# Side-chain replacements in a nanobody against a KH domain protein

The target is a K Homology (KH) domain-containing protein from Methanomicrobia: MVTQYVRIPQDRIGVLIGHNGIVKENIEKKSDSRIEVDSTEGEVYIEGIEGGDPLKVLRVADVINAIGRGFSPENAFLLLDDESLLFDVISIAHLTPKTLKRIKGRVIGRNGRTRRVIEDITGVKISVYGKSIGIIGYPHQAIAAHDAIEMLINGSPHSAVYSFLEKKQRAEERFFFADDKRR

The starting binder is a nanobody of 123 residues: EVQLVESGGRLVRTGGSLRLSCAASGFTFSKYNMGWFRQAPGKEREVVAAISSDGNTITHASFVKGRFTISRDNAKNTVYLQMNSLKPEDTAVYYCAAKRLGFWFSPSSIDYWGQGTQVTVSS

Predicted starting complex, target first:
Amino acid sequence: MVTQYVRIPQDRIGVLIGHNGIVKENIEKKSDSRIEVDSTEGEVYIEGIEGGDPLKVLRVADVINAIGRGFSPENAFLLLDDESLLFDVISIAHLTPKTLKRIKGRVIGRNGRTRRVIEDITGVKISVYGKSIGIIGYPHQAIAAHDAIEMLINGSPHSAVYSFLEKKQRAEERFFFADDKRR
Amino acid sequence: EVQLVESGGRLVRTGGSLRLSCAASGFTFSKYNMGWFRQAPGKEREVVAAISSDGNTITHASFVKGRFTISRDNAKNTVYLQMNSLKPEDTAVYYCAAKRLGFWFSPSSIDYWGQGTQVTVSS
Repeated sequence: MVTQYVRIPQDRIGVLIGHNGIVKENIEKKSDSRIEVDSTEGEVYIEGIEGGDPLKVLRVADVINAIGRGFSPENAFLLLDDESLLFDVISIAHLTPKTLKRIKGRVIGRNGRTRRVIEDITGVKISVYGKSIGIIGYPHQAIAAHDAIEMLINGSPHSAVYSFLEKKQRAEERFFFADDKRR
Repeated sequence: EVQLVESGGRLVRTGGSLRLSCAASGFTFSKYNMGWFRQAPGKEREVVAAISSDGNTITHASFVKGRFTISRDNAKNTVYLQMNSLKPEDTAVYYCAAKRLGFWFSPSSIDYWGQGTQVTVSS
């Protein structure tokens, strides 16, 4: 049995709680957990209920962290619905305010195009919020998206990033479809 | 080559304190979630505490509440476990662990393990 602690931005506490507490209540019901929110400090405490499934409780920290990183509750709940989905974070808190704005612009792209292209190639969901970039996806796709975003942060041209992702996708398809000799 | 090197384990009296350190190399430390596990003789390895890559999410085992504190210093590639109010049942080998994706820590989900450091708490 474990207790979990998650800190999220104060301006995301309202999203976590939801209208009349419905978001928080839904998380608790789906995960057999109790969630206590300290709204003055943005601190969230999670504890499993007796007789509940401890594996579900362990995933609640990812759900709450995803909400804190700008994901809607609907998208964050995917982490409870599909145990194969993972949550990953790239921190950009070390960047100066000017560099931060430029990097967020590169990752989102004009009219959100860059983010959509990465999501379309990889199947992940991306949130650019505050001083971080969040990723929800299956393991190999989340790693690929993370690496692509790091390329953007480091100044790579967008075309190189898309080419990298397409090569990664083709390599995975080759490995998954290569074995006809095992019939 | 990935290395996780624990240090700080020793013999202490009941009620004493220790600070464990784990120095990491061979991977981008700031991308990894880090944790401490322990294993007493004849028992399964169990999670003690975990901390997310950016330090904003922390898990503690229920037996630890209020006594141990996990922290990390990404500039030094080091994760720490401050252990206070030690009890004889805390006697175990303590292992550092690293995991890139997801924050649930089970032994089968760990990407890299350290060699362990022995903590012994006498009556």

The site spans strands and helices of the target. From the binder's CDR2 loop, T59 rests on target Q4 and D54 pairs with target R69. In CDR3, R100 meets target I143 and D147, while L101 and W104 cover largely hydrophobic ground around target L86. K31, in CDR1, lies against target H146. Numbering is sequential along each chain and follows no antibody scheme.

All structures and outcomes here are computed predictions, with no binding measurements behind them. Each candidate is built on the best design so far, called the reference, and compared with it.

Candidate 1. L101T replaces a CDR3 leucine that nestles among target L86, D88, P139 and I143. Carrying it, the modelled complex appears less stable than the reference. The binder cannot be placed with confidence, so there are no new contacts to read. Threonine is plausibly too short and polar for this mostly greasy patch.

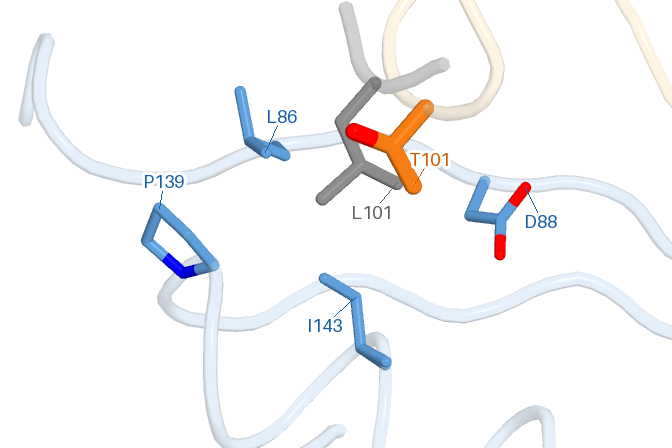
L101T, with the old side chain in gray, the new one in orange, and target L86, D88, P139 and I143 in blue. Throughout, dashed lines are the polar contacts of just the one model drawn; a bond that most other predictions lack is treated as absent in the text.

Candidate 2. D54E lengthens the CDR2 acid that forms a salt bridge with target R69. The binder is predicted to be far tighter and becomes the reference. E54 keeps the bridge and also lies against target V89 and S91. Binder N56 gains hydrogen bonds to target N65 and the R7 backbone, and binder S62 meets target M1, although binder R100 leaves target I143. The extra methylene may let the charges pair while the rest of CDR2 settles closer.

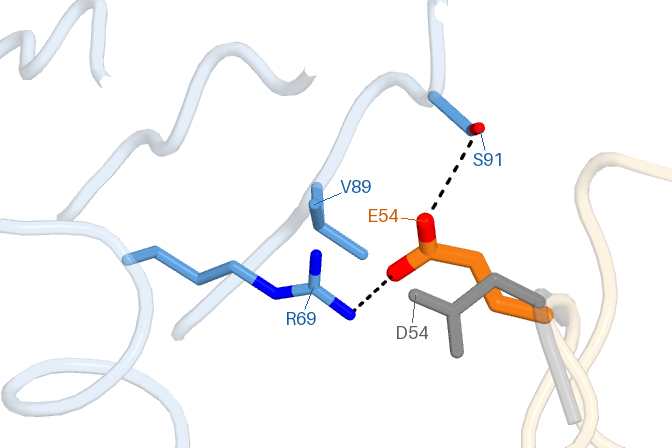
D54E beside target R69, V89 and S91.

Candidate 3. G102Y puts a large ring on a CDR3 glycine whose backbone hydrogen-bonds to that of target F87. Predicted binding worsens. Y102 leans on target L86, but the backbone bond is gone, as are the contacts of binder R100 with target D88 and binder W104 with target R59. The side chain probably holds the loop away from the strand.

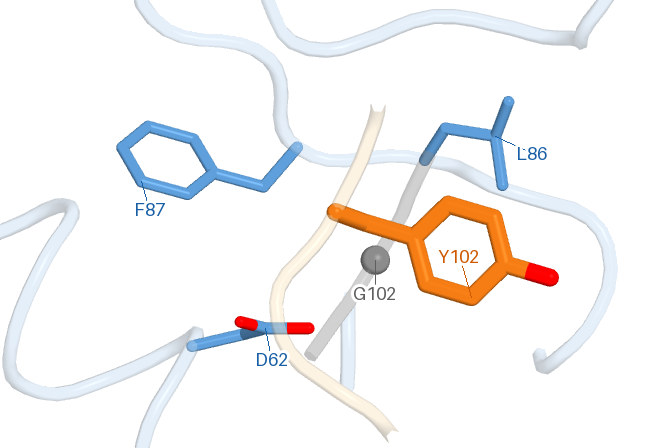
G102Y with target D62, L86 and F87.

Candidate 4. R100F removes a CDR3 arginine that, in the current reference, forms a salt bridge with target D88 and a hydrogen bond with target H146. The computed outcome is a loss of binding. F100 rests against H146 but can supply neither polar interaction, which may explain the decline. Binder N56 gains a bond to target R69, while binder F103 loses its backbone bond to target D62 and binder W104 leaves target R59.

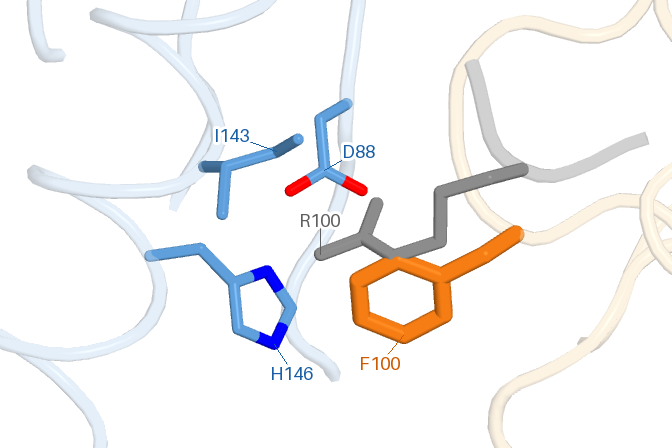
R100F near target D88, I143 and H146.

Candidate 5. W104Y shrinks the CDR3 aromatic that lies across target L58, R59 and L86. The binder bearing it performs like the reference in the prediction, and the replacement is not kept. Y104 touches only L58, and binder H60 loses its backbone bond to target T3. The full spread of the tryptophan ring seems to add little.

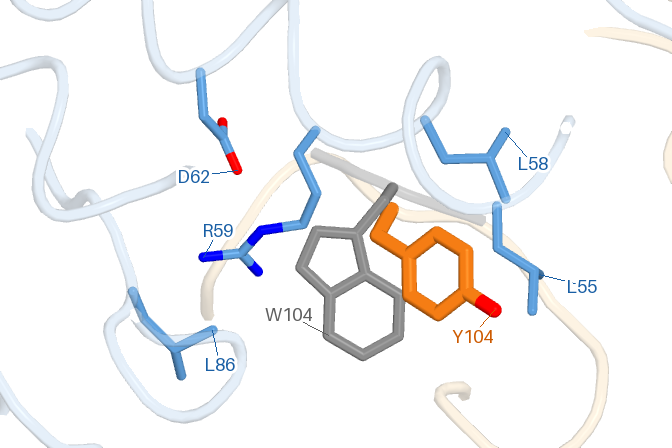
W104Y among target L55, L58, R59, D62 and L86.

Candidate 6. R100H/F103M changes both the arginine that engages target D88 and H146 and the CDR3 phenylalanine whose backbone bonds to target D62. With this pair, the binder is expected to grip far worse. H100 only grazes H146, M103 scarcely reaches D62, and the bond from binder H60 to target T3 disappears. Histidine, short and mostly neutral, is probably a poor substitute for arginine, but either replacement could account for the damage.

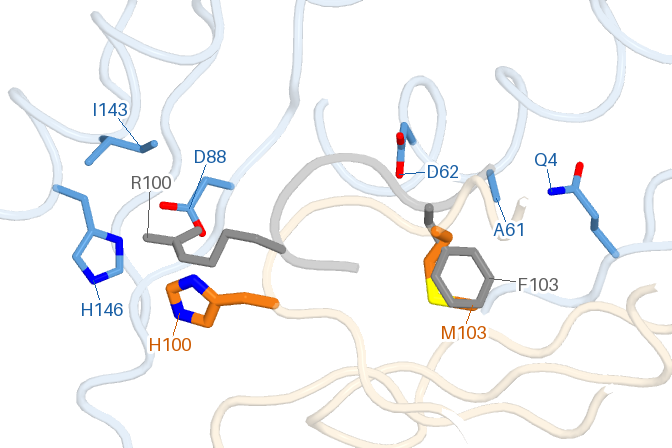
R100H/F103M with target residues including D62, D88 and H146.

Candidate 7. I58N makes a CDR2 position polar where isoleucine lies against target Y5 and pairs with it backbone to backbone. The modelled complex appears as stable as the reference, which keeps I58. N58 preserves both the packing and the hydrogen bond. This contact likely depends mainly on the main chain, which both residues offer.

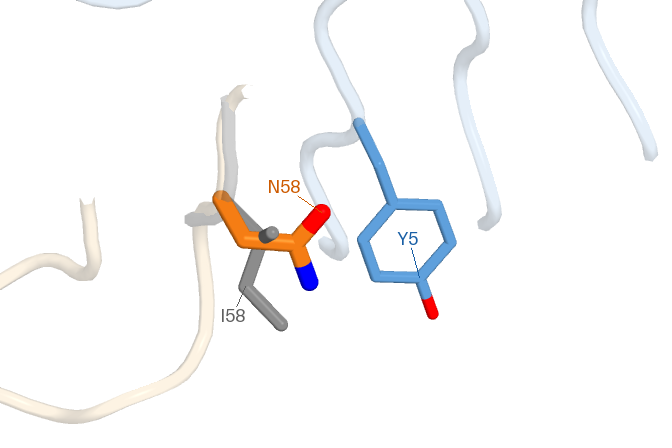
I58N next to target Y5.

Candidate 8. G102V places a branched side chain at the glycine that pairs with the backbone of target F87. The prediction is a far looser binder. V102 makes only glancing contact with target D62 and F87, and the backbone pairing is lost. Binder H60, R100 and F103 also lose their links to target T3, D88 and D62, respectively. Branching so near the main chain probably distorts the loop at a point of close approach.

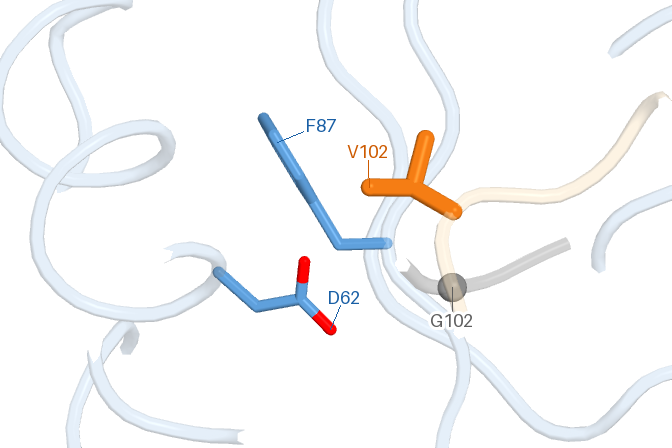
G102V beside target D62 and F87.

Candidate 9. L101K/W104F alters the leucine seated on target L86, D88, P139 and I143, along with the tryptophan on target L58, R59 and L86. Predicted binding worsens sharply. K101 stays on L86 and forms a salt bridge with D88 but gives up P139 and I143, while F104 sits on target L55 and L58. Given the results for L101T and W104Y, a charge in the leucine's hydrophobic seat is the likelier cause, though neither replacement is tested alone.

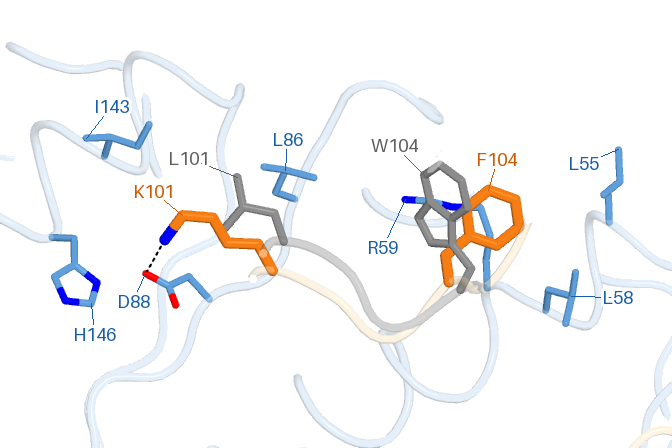
L101K/W104F with target residues including L55, L58, L86, D88 and I143.

Candidate 10. T59Q extends a CDR2 threonine that touches target V2 and Q4 and hydrogen-bonds to the latter. The computed outcome is no real change in binding, so T59 stays. Glutamine makes the same contacts, suggesting that either polar side chain suits this strand. The salt bridge between binder R100 and target D88 drops out at no evident cost, so that bridge alone may not be decisive.

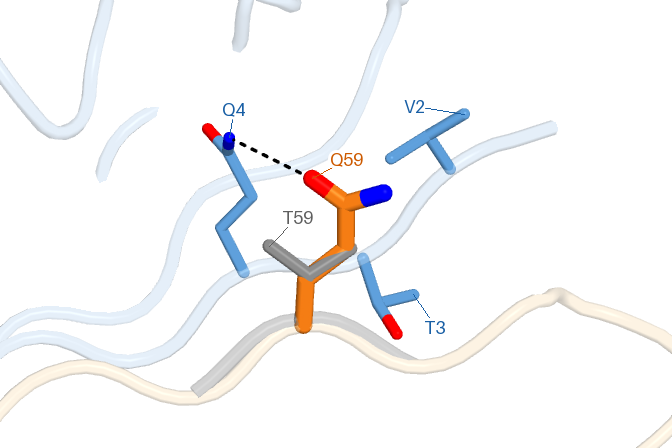
T59Q alongside target V2, T3 and Q4.

Candidate 11. R100L puts an aliphatic side chain in place of the arginine that reaches target D88 and H146. The binder bearing it falls far short of the reference in predicted binding. L100 hardly meets D88 and has no hold on H146, and a new bond from binder N56 to target R69 does not compensate. Leucine seems to lack both the reach and the polarity for this spot.

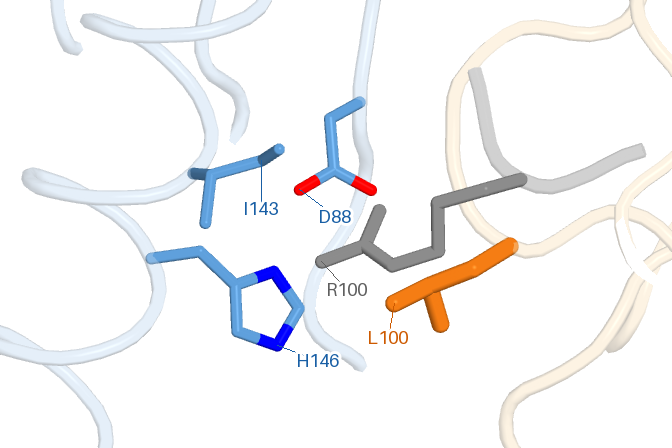
R100L near target D88, I143 and H146.

Candidate 12. R100Y offers the arginine's partners, target D88 and H146, a ring tipped with a hydroxyl. With it, the binder is predicted to grip less well. Y100 hydrogen-bonds to H146, but the salt bridge is lost, as is the backbone bond from binder F103 to target D62. Tyrosine and phenylalanine both stay in touch with H146, which may be why they cost less than leucine.

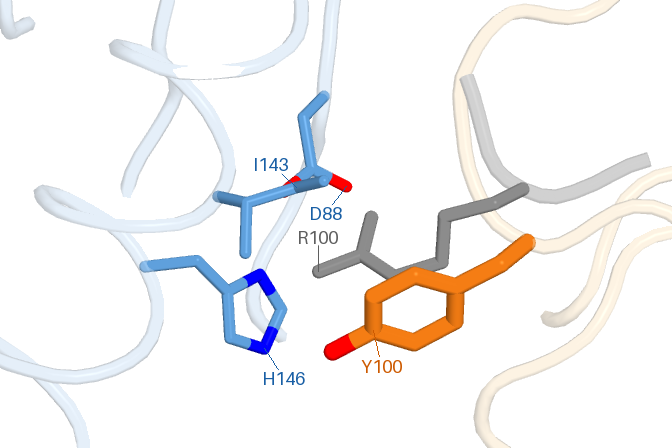
R100Y with target D88, I143 and H146.

Candidate 13. G102K adds a long, charged side chain to the glycine bonded to the target F87 backbone. The modelled complex appears less stable than the reference. K102 touches target L86 and bonds to the backbone of target E83 and L85, but no longer pairs with F87. Binder R100 switches from target D88 to D147, and binder L101 and H60 lose target D88 and T3, respectively. The new contacts apparently cannot repay the loss of glycine's close fit.

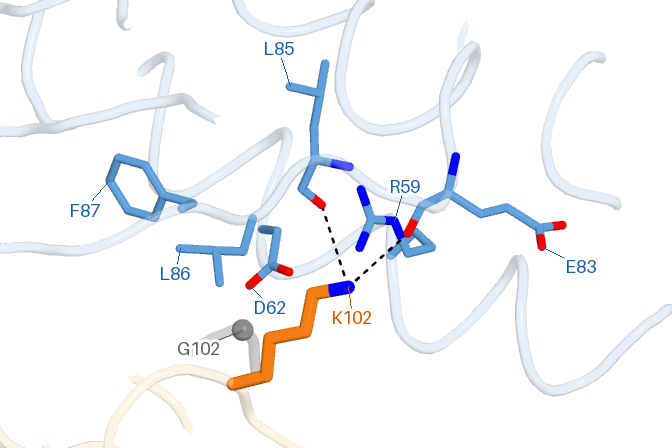
G102K with target residues including E83, L85, L86 and F87.

Candidate 14. T57V/S106L changes a CDR2 threonine that touches target V6 and hydrogen-bonds to target N65, plus a CDR3 serine with no lasting target contact. Predicted binding improves, and both replacements enter the reference. V57 lies against V6 and N65, L106 reaches target L58, and binder N56 gains a hydrogen bond to target R69. Added hydrophobic contact is a reasonable explanation, though the share of each replacement is unknown.

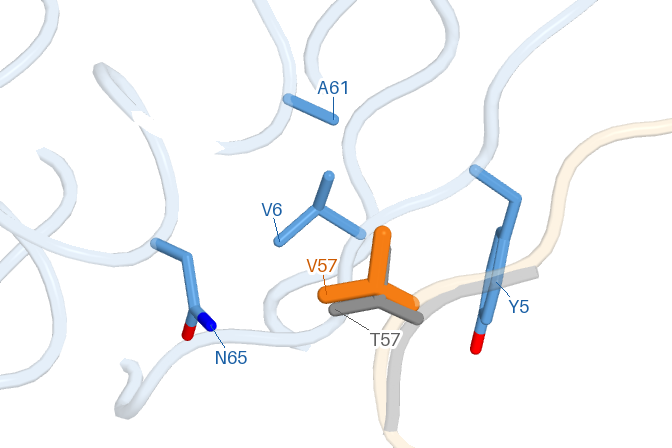
T57V among target Y5, V6, A61 and N65.

Candidate 15. E54D shortens the glutamate that pairs with target R69 and both touches and hydrogen-bonds to target S91. The computed outcome is a large loss of binding. D54 merely rests on target V89, and binder N56 loses its hydrogen bonds to target N65, R69 and the R7 backbone. Since the charge is unchanged, this points to reach as the key property, in agreement with candidate 2.

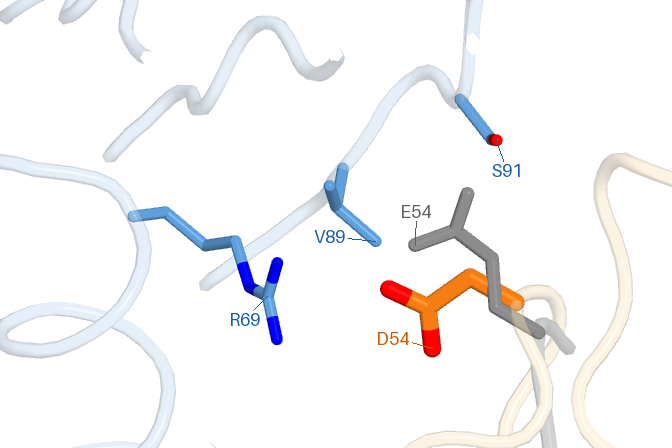
E54D beside target R69, V89 and S91.

Candidate 16. W104Q exchanges the tryptophan on target L58, R59 and L86 for a slimmer, polar side chain. The binder bearing it is predicted to outperform the reference and takes its place. Q104 keeps L58 and R59 but lets go of L86, and binder T59 makes a hydrogen bond to target Q4 that the previous reference lacks. A flexible amide may sit more easily beside the charged R59, but the contacts do not clearly explain the gain.

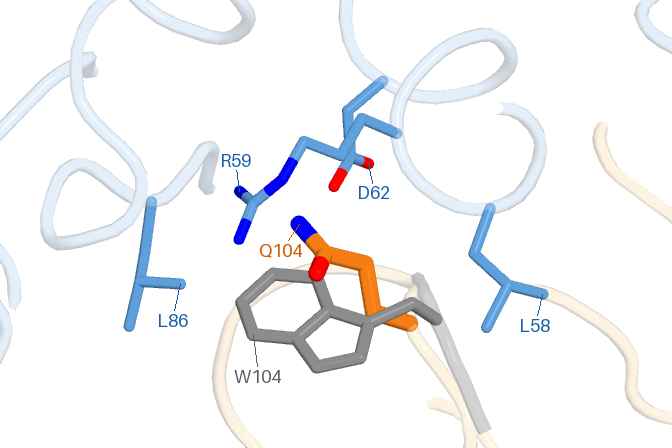
W104Q with target L58, R59, D62 and L86.

The best design overall is candidate 16, which carries D54E/T57V/W104Q/S106L. Its interface is modelled with confidence, and it is predicted to bind far better than the start.

Its sequence is: EVQLVESGGRLVRTGGSLRLSCAASGFTFSKYNMGWFRQAPGKEREVVAAISSEGNVITHASFVKGRFTISRDNAKNTVYLQMNSLKPEDTAVYYCAAKRLGFQFLPSSIDYWGQGTQVTVSS

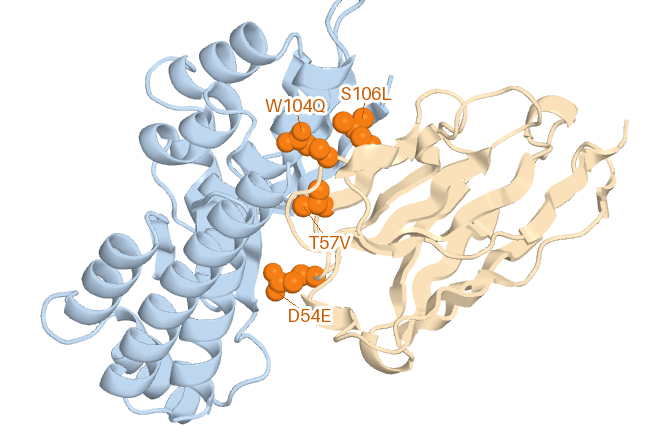
The whole final complex, with the target in pale blue, the binder in pale orange and the side chains that differ from the start as orange spheres.

In CDR2, the predictions favor glutamate at position 54, long enough to engage target R69 and S91 together and apparently to support the hydrogen bonds of binder N56. Aspartate is costly there. Binder residues 56, 58, 60 and 62 pair through their backbones with the target's N-terminal stretch, and positions 58 and 59 tolerate asparagine and glutamine, respectively.

In CDR3, they favor arginine at 100 for target D88 and H146, leucine at 101 for the patch around target L86, P139 and I143, and glycine at 102 for backbone pairing with target F87. Leucine at 106, facing target L55 and L58, is favored together with valine at 57, and in that setting glutamine at 104 does better than tryptophan. The changes to avoid, by these predictions, are a ring or aliphatic residue at 100, a polar residue at 101 and added bulk at 102.